Mutational analysis of a minibinder against a Rothia Eco47II family endonuclease

The target is an Eco47II family restriction endonuclease from Rothia, or possibly one domain of it. The site comprises one face of a helix and the lysine-bearing loops nearby.

Target sequence: MHNYGLTWIDNEELYKVTYETFKKPFEKAYDGFDPYNSKNSVDPLGALFYMAALNISFDAWVDIERSRQIGKTLQNAVGTWHQRVLGLAEDWKDKGANGGVFDLESISPIYGYEPYPDKPKTIIAEVKNKFNTIKASDEKALHLKMYEQVSSRGKKSTVAYLIQIIPKDGEKYNKPWVPSKAFETPLVRHIDGYSAYNLVFKHNGALEELYNALPSILKDVIHNLDLKSFAVSEADIIKLANLFKSTY

Starting sequence of the 69-residue minibinder: MTRREILRAQLGAYQRIFAAVTAEFLSDEGLTDEEIRDYLDEISFAAAQIAETKAQLRRVDNGGDDDDS

Predicted complex (target, then binder):
């Protein structure tokens, strides 16, 4: 039974979600990397440009490419992880690739929801890890998808959110989302990850508490995978806390 | 997705928005003047997008500027 001191989320389910999401990515990260394996899809022209720009050998480039591919795998896993963690909230459900049009839905109407504190609404949401991961043509299509769903489900009963876990310029926001040439409506919105975690778990500072617990969670995951032991030094804890503050 | 496929999906989405908003407007009772105007603005927006998307599809279907050509 895992306990990380979080009062607003089932700590054992949080551990399980984290373990299941990161098992394969962590195991892959500990595997060797072969640039000649066609599954790795390296760019040989890019390799030469990197070698020239950084004045490095081919072997040094292989180390860089390994780190880049691990980073991409981990970044994708972090996005999935946020969606699954948010789906652990009492009134919420992860709808991901297997169930729904959107990543998340509230199970029942939410009361006390700003901006509609007196009008309960079902919330549907897409989760993106960063504010700038969607090109302009894809933003218009996503907004139209959200707008269609709000309209078809009922404008009196539904609001749609784009959750952008990492905000632009350290901002916290919860406001109408109006990409270029989209119809402006208070019912299609975007929200940063800090504010989204507060909303979903009904607990101020939920994301920061989760972040502070994450070293312990990851230590348990790495241990139970029989990989190298993991711990964050006291010096690095300070650096990571400052990184969180500069991001939010 | 091709530009044609994107435009067909867009057309369907605006048609469904138009139908859903119109049905809600027709079924609601006791609407304020402001609420009526807001519904009509939204219906008009959806209708304009339907017309524009149909015009774009005609250009693609007639061999307009398309990277597939």
């Amino acid at each position: 039974m895992h306990n990380y001191g979080l009062t607003w989320i089932d700590n054992e389910e949080l551990y399980k979600v984290t373990y299941e999401t990161f098992k394969k990515p962590f195991e892959k990260a500990y595997d060797g990397f072969d640039p000649y394996n066609s599954k790795n899809s390296v760019d040989p022209l890019g390799a030469l440009f990197y070698m020239a720009a950084l004045n490095i050998s081919f072997d040094a480039w292989v180390d860089i490419e390994r780190s880049r591919q691990i980073g991409k795998t981990l970044q994708n896993a972090v996005g999935t992880w946020h969606q699954r963690v948010l789906g652990l909230a009492e009134d919420w459900k992860d709808k991901g690739a297997n169930g729904g049009v959107f990543d998340l839905e509230s199970i029942s109407p939410i009361y006390g929801y700003e901006p509609y504190p007196d009008k309960p609404k079902t919330i549907i949401a897409e989760v993106k890890n960063k504010f700038n991961t969607i090109k302009a043509s894809d933003e218009k299509a996503l907004h139209l998808k959200m707008y269609e769903q709000v309209s078809s489900r009922g404008k009196k009963s539904t609001v749609a959110y784009l959750i952008q876990i990492i905000p632009k310029d350290g901002e916290k926001y919860n406001k109408p989302w109006v990409p270029s040439k989209a119809f402006e409506t208070p019912l299609v919105r975007h929200i940063d990850g800090y504010s989204a975690y507060n909303l979903v778990f009904k607990h101020n500072g939920a994301l920061e508490e989760l972040y502070n617990a994450l070293p312990s969670i990851l230590k348990d995951v790495i241990h139970n995978l029989d990989l190298k032991s993991f711990a964050v030094s006291e010096a690095d804890i300070i650096k990571l806390a400052n990184l969180f503050k500069s991001t939010y | 997705m091709t530009r044609r496929e994107i435009l067909r999906a867009q057309l369907g989405a605006y048609q469904r928005i138009f139908a859903a908003v119109t049905a809600e407007f027709l079924s609601d009772e006791g609407l304020t003047d402001e609420e009526i105007r807001d519904y009509l603005d939204e219906i008009s927006f959806a209708a304009a997008q339907i017309a524009e998307t149909k015009a774009q599809l005609r250009r693609v279907d007639n061999g307009g500027d398309d990277d597939d050509s």

All structures and effects on binding described here are computed, not measured. Each trial mutates the parent sequence, meaning the best design up to that point, and is compared with it.

1. I17L changes a residue in binder helix 1 that rests against Tyr147, Glu148 and Ser151 of the target helix. Introduced into the parent sequence, it produces a predicted loss in binding and is not kept. The variant cannot be placed reliably on the target. Since leucine matches isoleucine in size and hydrophobicity, the position of the branch probably matters.

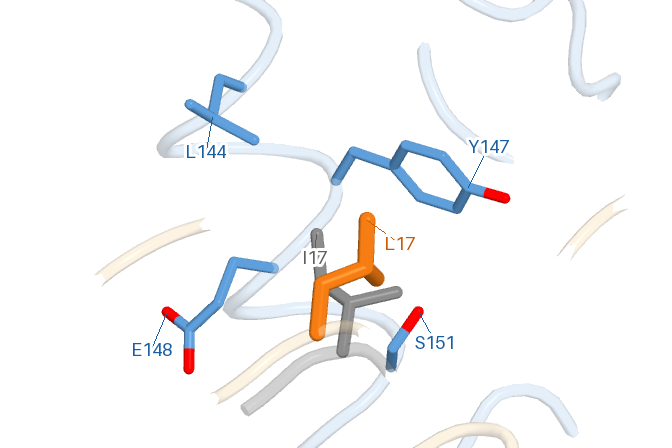
I17L beside target Leu144, Tyr147, Glu148 and Ser151, with the old side chain gray, the new one orange and target residues blue. Dashes in these pictures mark polar contacts in a single prediction; a bond that most other predictions lack is treated as absent in the text.

2. D41E/F45Y alters binder helix 2, where Asp41 has no stable target contact and Phe45 touches target Phe183. Next to the parent sequence, this variant is predicted to bind better, and both mutations are carried forward. Glu41 now reaches Phe183, while Tyr45 meets both Phe183 and target Tyr147. The longer side chains may cover this aromatic patch more fully, although their contributions cannot be separated.

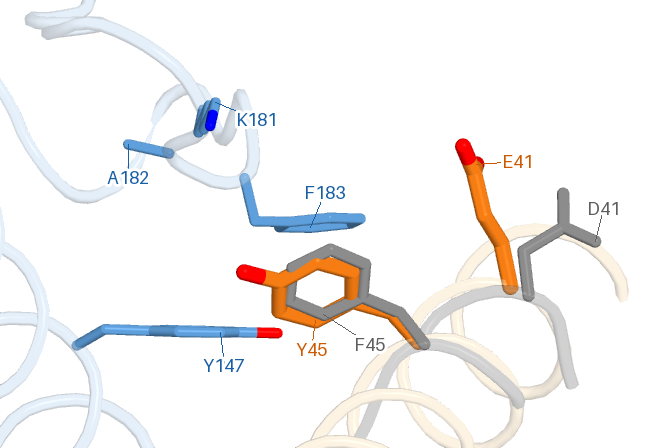
D41E/F45Y with target Tyr147, Lys181, Ala182 and Phe183.

3. Y14I replaces a helix 1 tyrosine that lies against target Leu144. The binder with Y14I is expected to bind far less avidly than the parent sequence, so Tyr14 stays. Ile14 still touches Leu144, but binder Glu24 loses its hydrogen bond to the backbone of target Lys155. The broad ring may help seat the helix so that distant contacts can form.

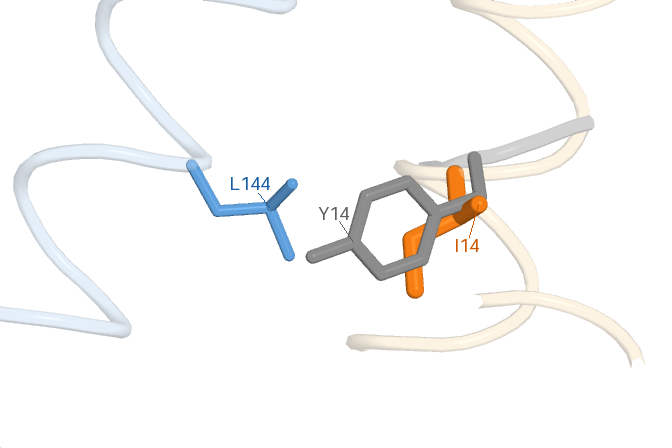
Y14I beside target Leu144.

4. A13L enlarges another helix 1 residue in contact with target Leu144. In the parent sequence, it produces a computed gain in binding and is retained. Leu13 keeps that contact and extends to target Glu148, probably burying nonpolar surface, including the glutamate's methylene groups, that a methyl group cannot reach.

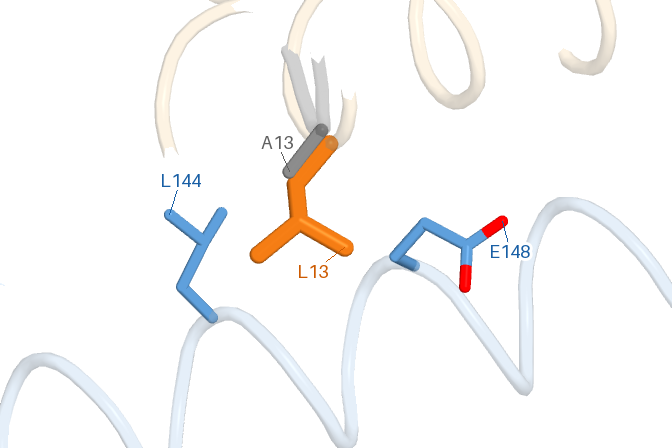
A13L with target Leu144 and Glu148.

5. A20T/Y45L mutates both binder helices: Ala20 adjoins target Ser151, and Tyr45 spans target Tyr147 and Phe183. Compared with the parent sequence, the variant is modelled to bind far worse and is dropped. No dependable bound arrangement emerges. Threonine could crowd the serine, or leucine could fit the aromatic patch poorly, but neither mutation is isolated.

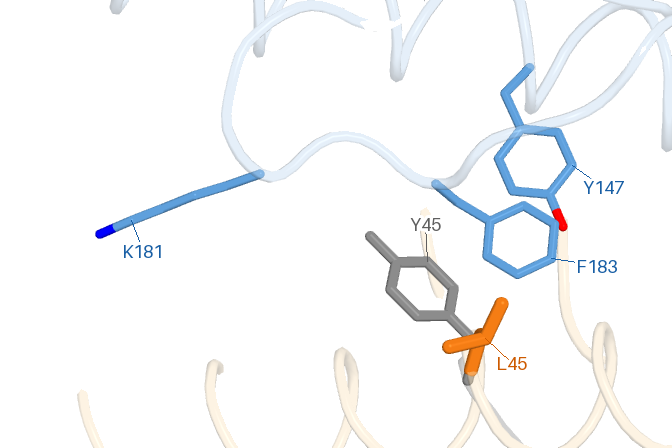
Y45L, with the variant laid onto the parent's pose, near target Tyr147, Lys181 and Phe183.

6. Y14I/E41W changes the helix 1 tyrosine on target Leu144 and the helix 2 glutamate on target Phe183. This binder is predicted to bind much less avidly than the parent sequence and is set aside. Both new residues keep those partners, and binder Gln10 gains contact with Leu144, but binder Ile17 leaves target Ser151. Given trial 3, Y14I could account for the loss, leaving the effect of tryptophan unknown.

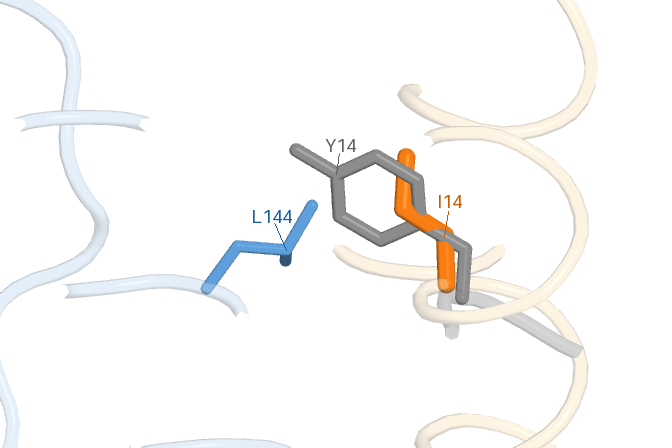
Y14I in the double mutant, beside target Leu144.

7. I17T/A20L alters neighbouring turns of helix 1, where Ile17 meets target Tyr147, Glu148 and Ser151, and Ala20 shares Ser151. Introduced into the parent sequence, the pair produces a large predicted loss in binding and is not kept. The binder's placement becomes uncertain. Threonine offers less nonpolar surface and leucine demands more room, so either could disturb the fit against the target helix.

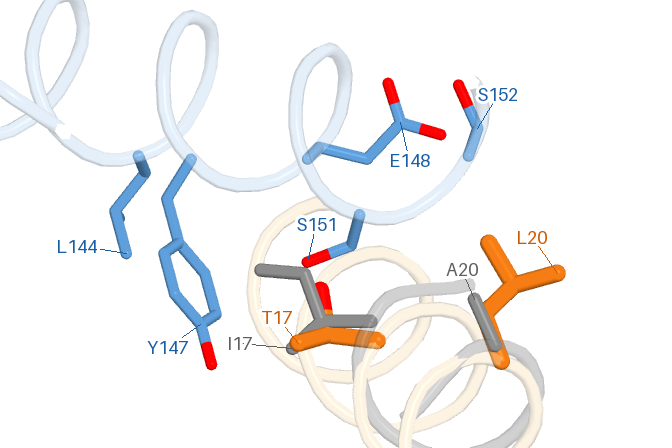
I17T/A20L with target Leu144, Tyr147, Glu148, Ser151 and Ser152.

8. E24K reverses the charge of a helix 1 residue that hydrogen-bonds to the backbone of target Lys155. Next to the parent sequence, the variant is computed to bind far worse, and Glu24 remains. Lys24 finds no lasting partner on the target. Its side chain cannot accept a hydrogen bond from a backbone amide and is probably repelled by target Lys155 and Lys156.

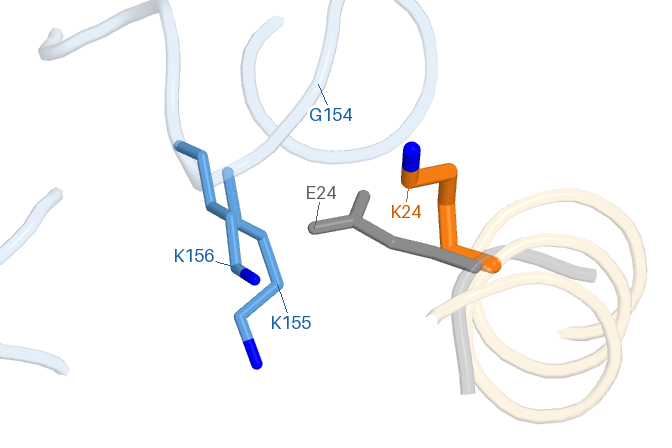
E24K beside target Gly154, Lys155 and Lys156.

9. I17N puts an amide where binder Ile17 contacts target Tyr147, Glu148 and Ser151. The binder with I17N is expected to bind far less avidly than the parent sequence and is discarded. It has no well-defined position on the target. Together with the leucine variant, this suggests that the site needs both the nonpolar character and the shape of isoleucine.

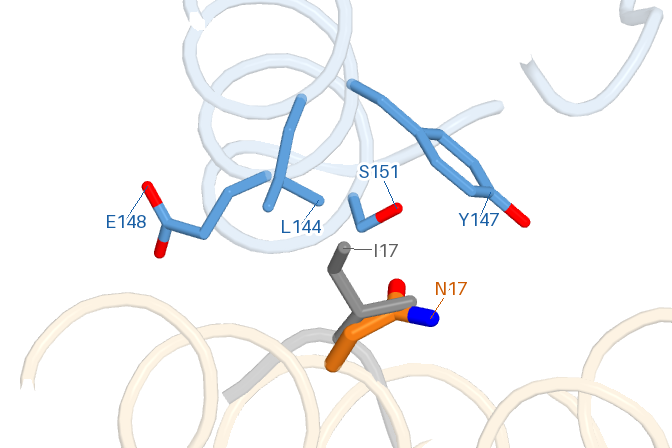
I17N, with the variant superimposed on the parent's pose, near target Leu144, Tyr147, Glu148 and Ser151.

10. Y14E exchanges the binder ring on target Leu144 for an acidic side chain. In the parent sequence, it produces a large modelled loss in binding and is not adopted. Glu14 still touches Leu144, and binder Tyr45 gains a hydrogen bond to the backbone of target Lys181. However, binder Ile17, Glu24 and Glu41 lose their respective interactions with target Ser151, the Lys155 backbone and Phe183. As with Y14I, removing the ring appears to unsettle the wider interface.

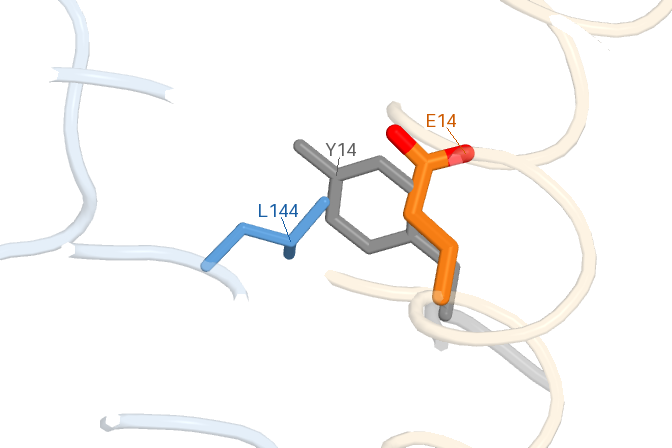
Y14E beside target Leu144.

11. A20G removes the helix 1 methyl group that sits against target Ser151. Relative to the parent sequence, the variant is predicted to bind worse, so Ala20 stays. Gly20 only grazes Ser151, although binder Glu24 gains contact with target Gly154. Reduced packing and the low helix propensity of glycine are both plausible causes.

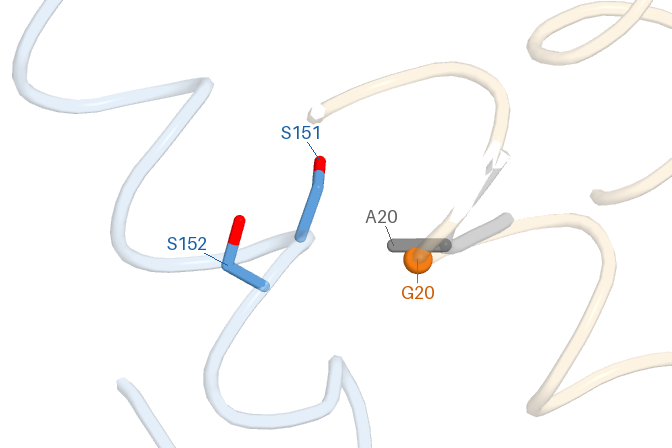
A20G with target Ser151 and Ser152.

12. E24A/E42H replaces two binder glutamates. Glu24 hydrogen-bonds to the backbone of target Lys155. Glu42, in helix 2, lies among target Tyr147, Lys155 and Phe183, with a hydrogen bond to the tyrosine and a salt bridge to the lysine. The double mutant is expected to bind far less avidly than the parent sequence and is dropped. No reliable complex is obtained, and this trial alone cannot show which altered polar interaction matters.

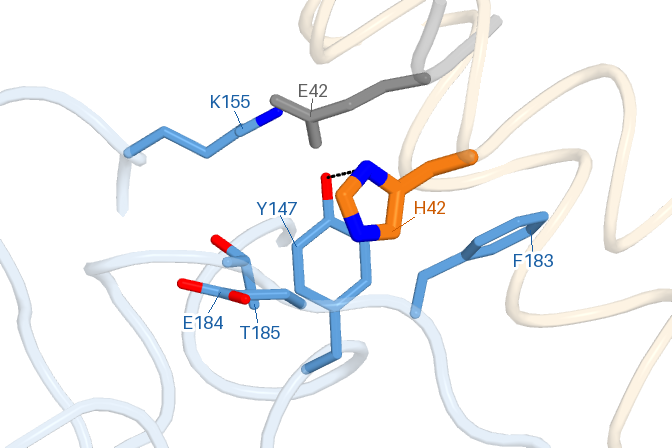
E42H in the double mutant, with target Tyr147, Lys155, Phe183, Glu184 and Thr185.

13. E42H alone changes the binder glutamate set among target Tyr147, Lys155 and Phe183. Introduced into the parent sequence, it produces a predicted gain in binding and is carried forward. His42 preserves the packing and the hydrogen bond to Tyr147, while binder Asp38 takes over the salt bridge to Lys155. Binder Glu24 also gains target Gly154, and binder Ala20 leaves target Ser151. The imidazole probably suits its aromatic neighbours while still serving as a polar partner. By comparison, the loss in trial 12 points to E24A, at least alongside His42.

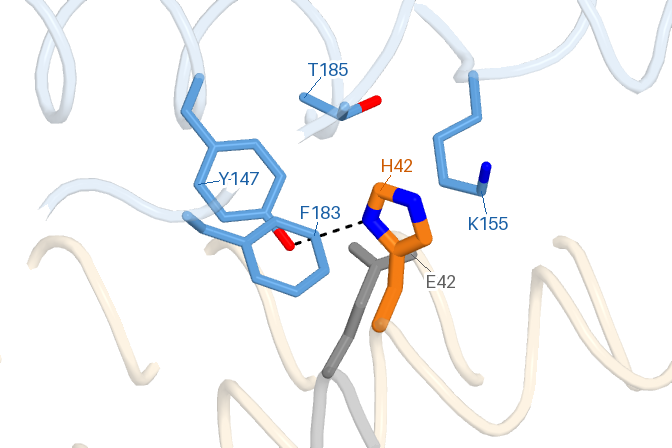
E42H with target Tyr147, Lys155, Phe183 and Thr185.

14. H42Y enlarges the binder ring that hydrogen-bonds to target Tyr147 and touches target Lys155 and Phe183. Next to the parent sequence, the variant is modelled to bind far worse and is not kept. Its bound orientation is unresolved, so contacts offer no explanation, but tyrosine may be too long for the space.

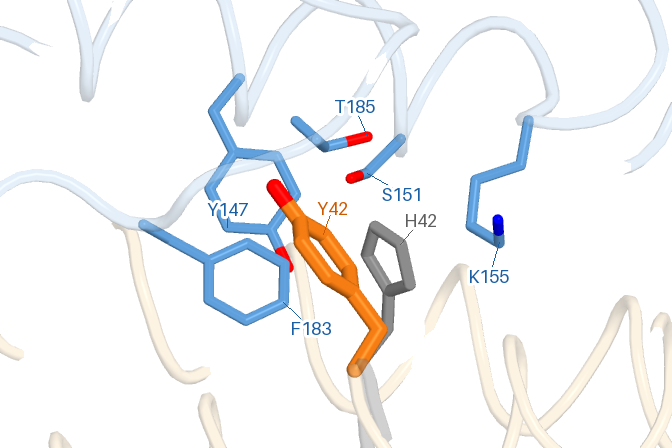
H42Y, with the variant laid onto the parent's pose, near target Tyr147, Ser151, Lys155, Phe183 and Thr185.

15. H42N substitutes a smaller polar residue for the same histidine, between target Tyr147, Lys155 and Phe183. The binder with H42N is predicted to bind much less avidly than the parent sequence, so His42 stays. Again, no trustworthy placement is found. Asparagine can form hydrogen bonds but may lack the reach and packing surface of histidine or glutamate.

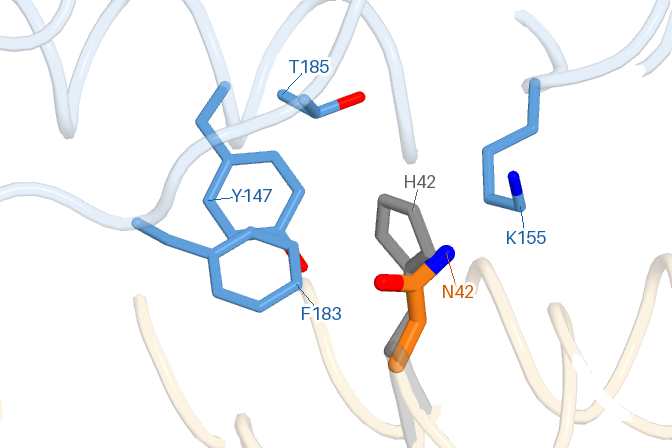
H42N, with the variant superimposed on the parent's pose, near target Tyr147, Lys155, Phe183 and Thr185.

16. D28E lengthens a binder loop residue that lies against target Lys156 and forms a salt bridge with it. In the parent sequence, it produces essentially no net change in computed binding and is not adopted. Glu28 keeps the same interactions, suggesting that the loop and the flexible lysine accommodate either length of acid.

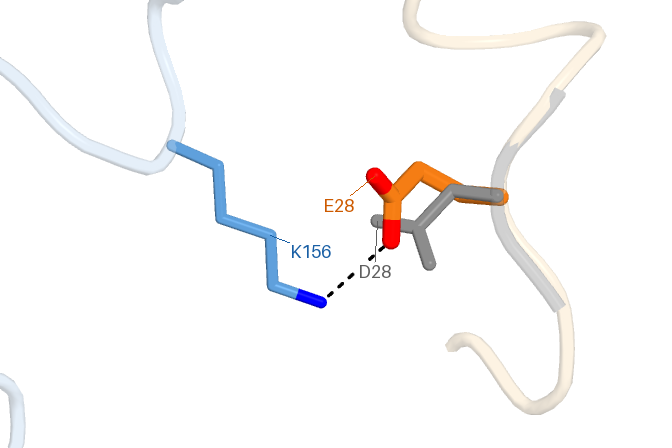
D28E beside target Lys156.

17. A51V changes a helix 2 residue with no persistent target contact. Compared with the parent sequence, the variant is predicted to bind about equally well, and Ala51 is kept. Val51 does not engage the target either, which probably explains why the added bulk matters little.

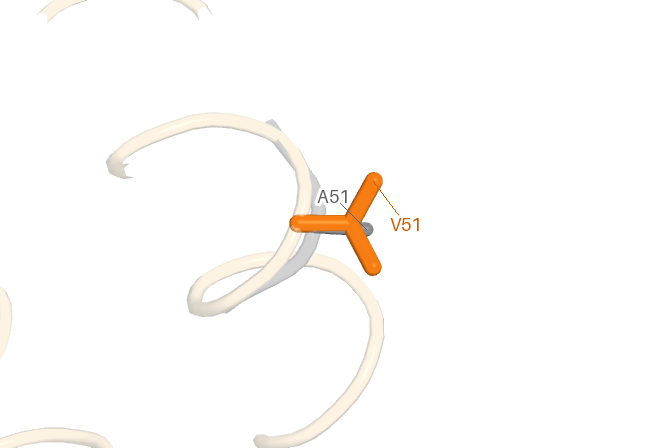
A51V, with no target residue close enough to be drawn.

18. E24Q neutralizes the binder glutamate that touches target Gly154 and Lys155 and hydrogen-bonds to the backbone of Lys155 and Lys156. The binder with E24Q is expected to bind about as avidly as the parent sequence, which stays unchanged. Gln24 bonds to the backbone of target Ser151 and Lys155. Binder Glu35 gains a salt bridge to Lys156, while binder Asp28 loses its packing against that lysine. Backbone hydrogen bonding thus seems more important at position 24 than negative charge.

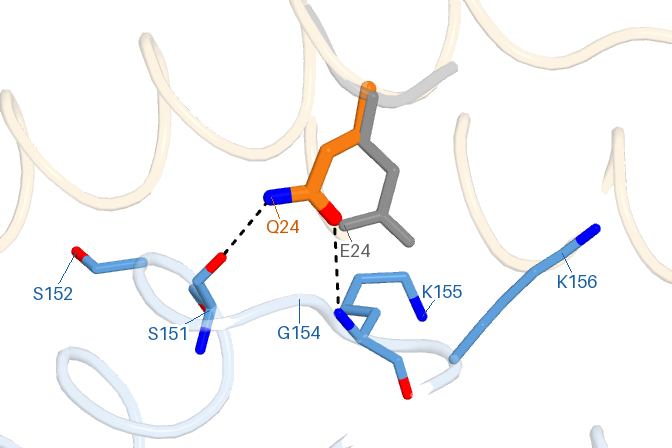
E24Q with target Ser151, Ser152, Gly154, Lys155 and Lys156.

The best design overall is that of trial 13, which carries A13L/D41E/E42H/F45Y. It is predicted to bind far better than the starting design, and its interface is modelled with confidence.

Final sequence: MTRREILRAQLGLYQRIFAAVTAEFLSDEGLTDEEIRDYLEHISYAAAQIAETKAQLRRVDNGGDDDDS

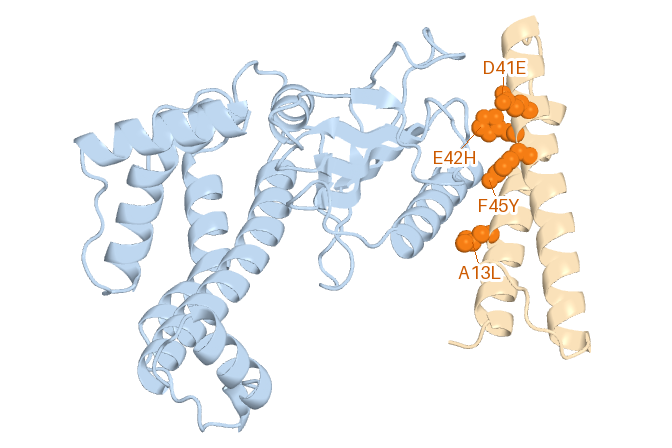
The final complex, with the target pale blue, the binder pale orange and side chains that differ from the start as orange spheres.

Along the target helix, the predictions favor well-fitted, largely nonpolar side chains from binder helix 1: leucine at 13 across Leu144 and Glu148, tyrosine at 14 on Leu144, and isoleucine at 17 against Tyr147, Glu148 and Ser151. Alanine is preferred to glycine at binder position 20. At the target's Tyr147 and Phe183 patch, they favor a compact hydrogen-bonding ring, binder His42, together with the jointly tested Glu41 and Tyr45.

The target's Lys155 and Lys156 loop is best served, in the models, by a backbone hydrogen-bond partner at binder position 24, either glutamate or glutamine, and accepts either acid at 28. Binder Arg16 and Asp38 add salt bridges to target Glu148 and Lys155, respectively, and helix 2 also covers target Pro115 and Tyr116, although these contacts are not tested directly. The predictions argue against reshaping binder Ile17 or making it polar, removing the ring at 14, placing lysine or alanine at 24, and using tyrosine or asparagine at 42.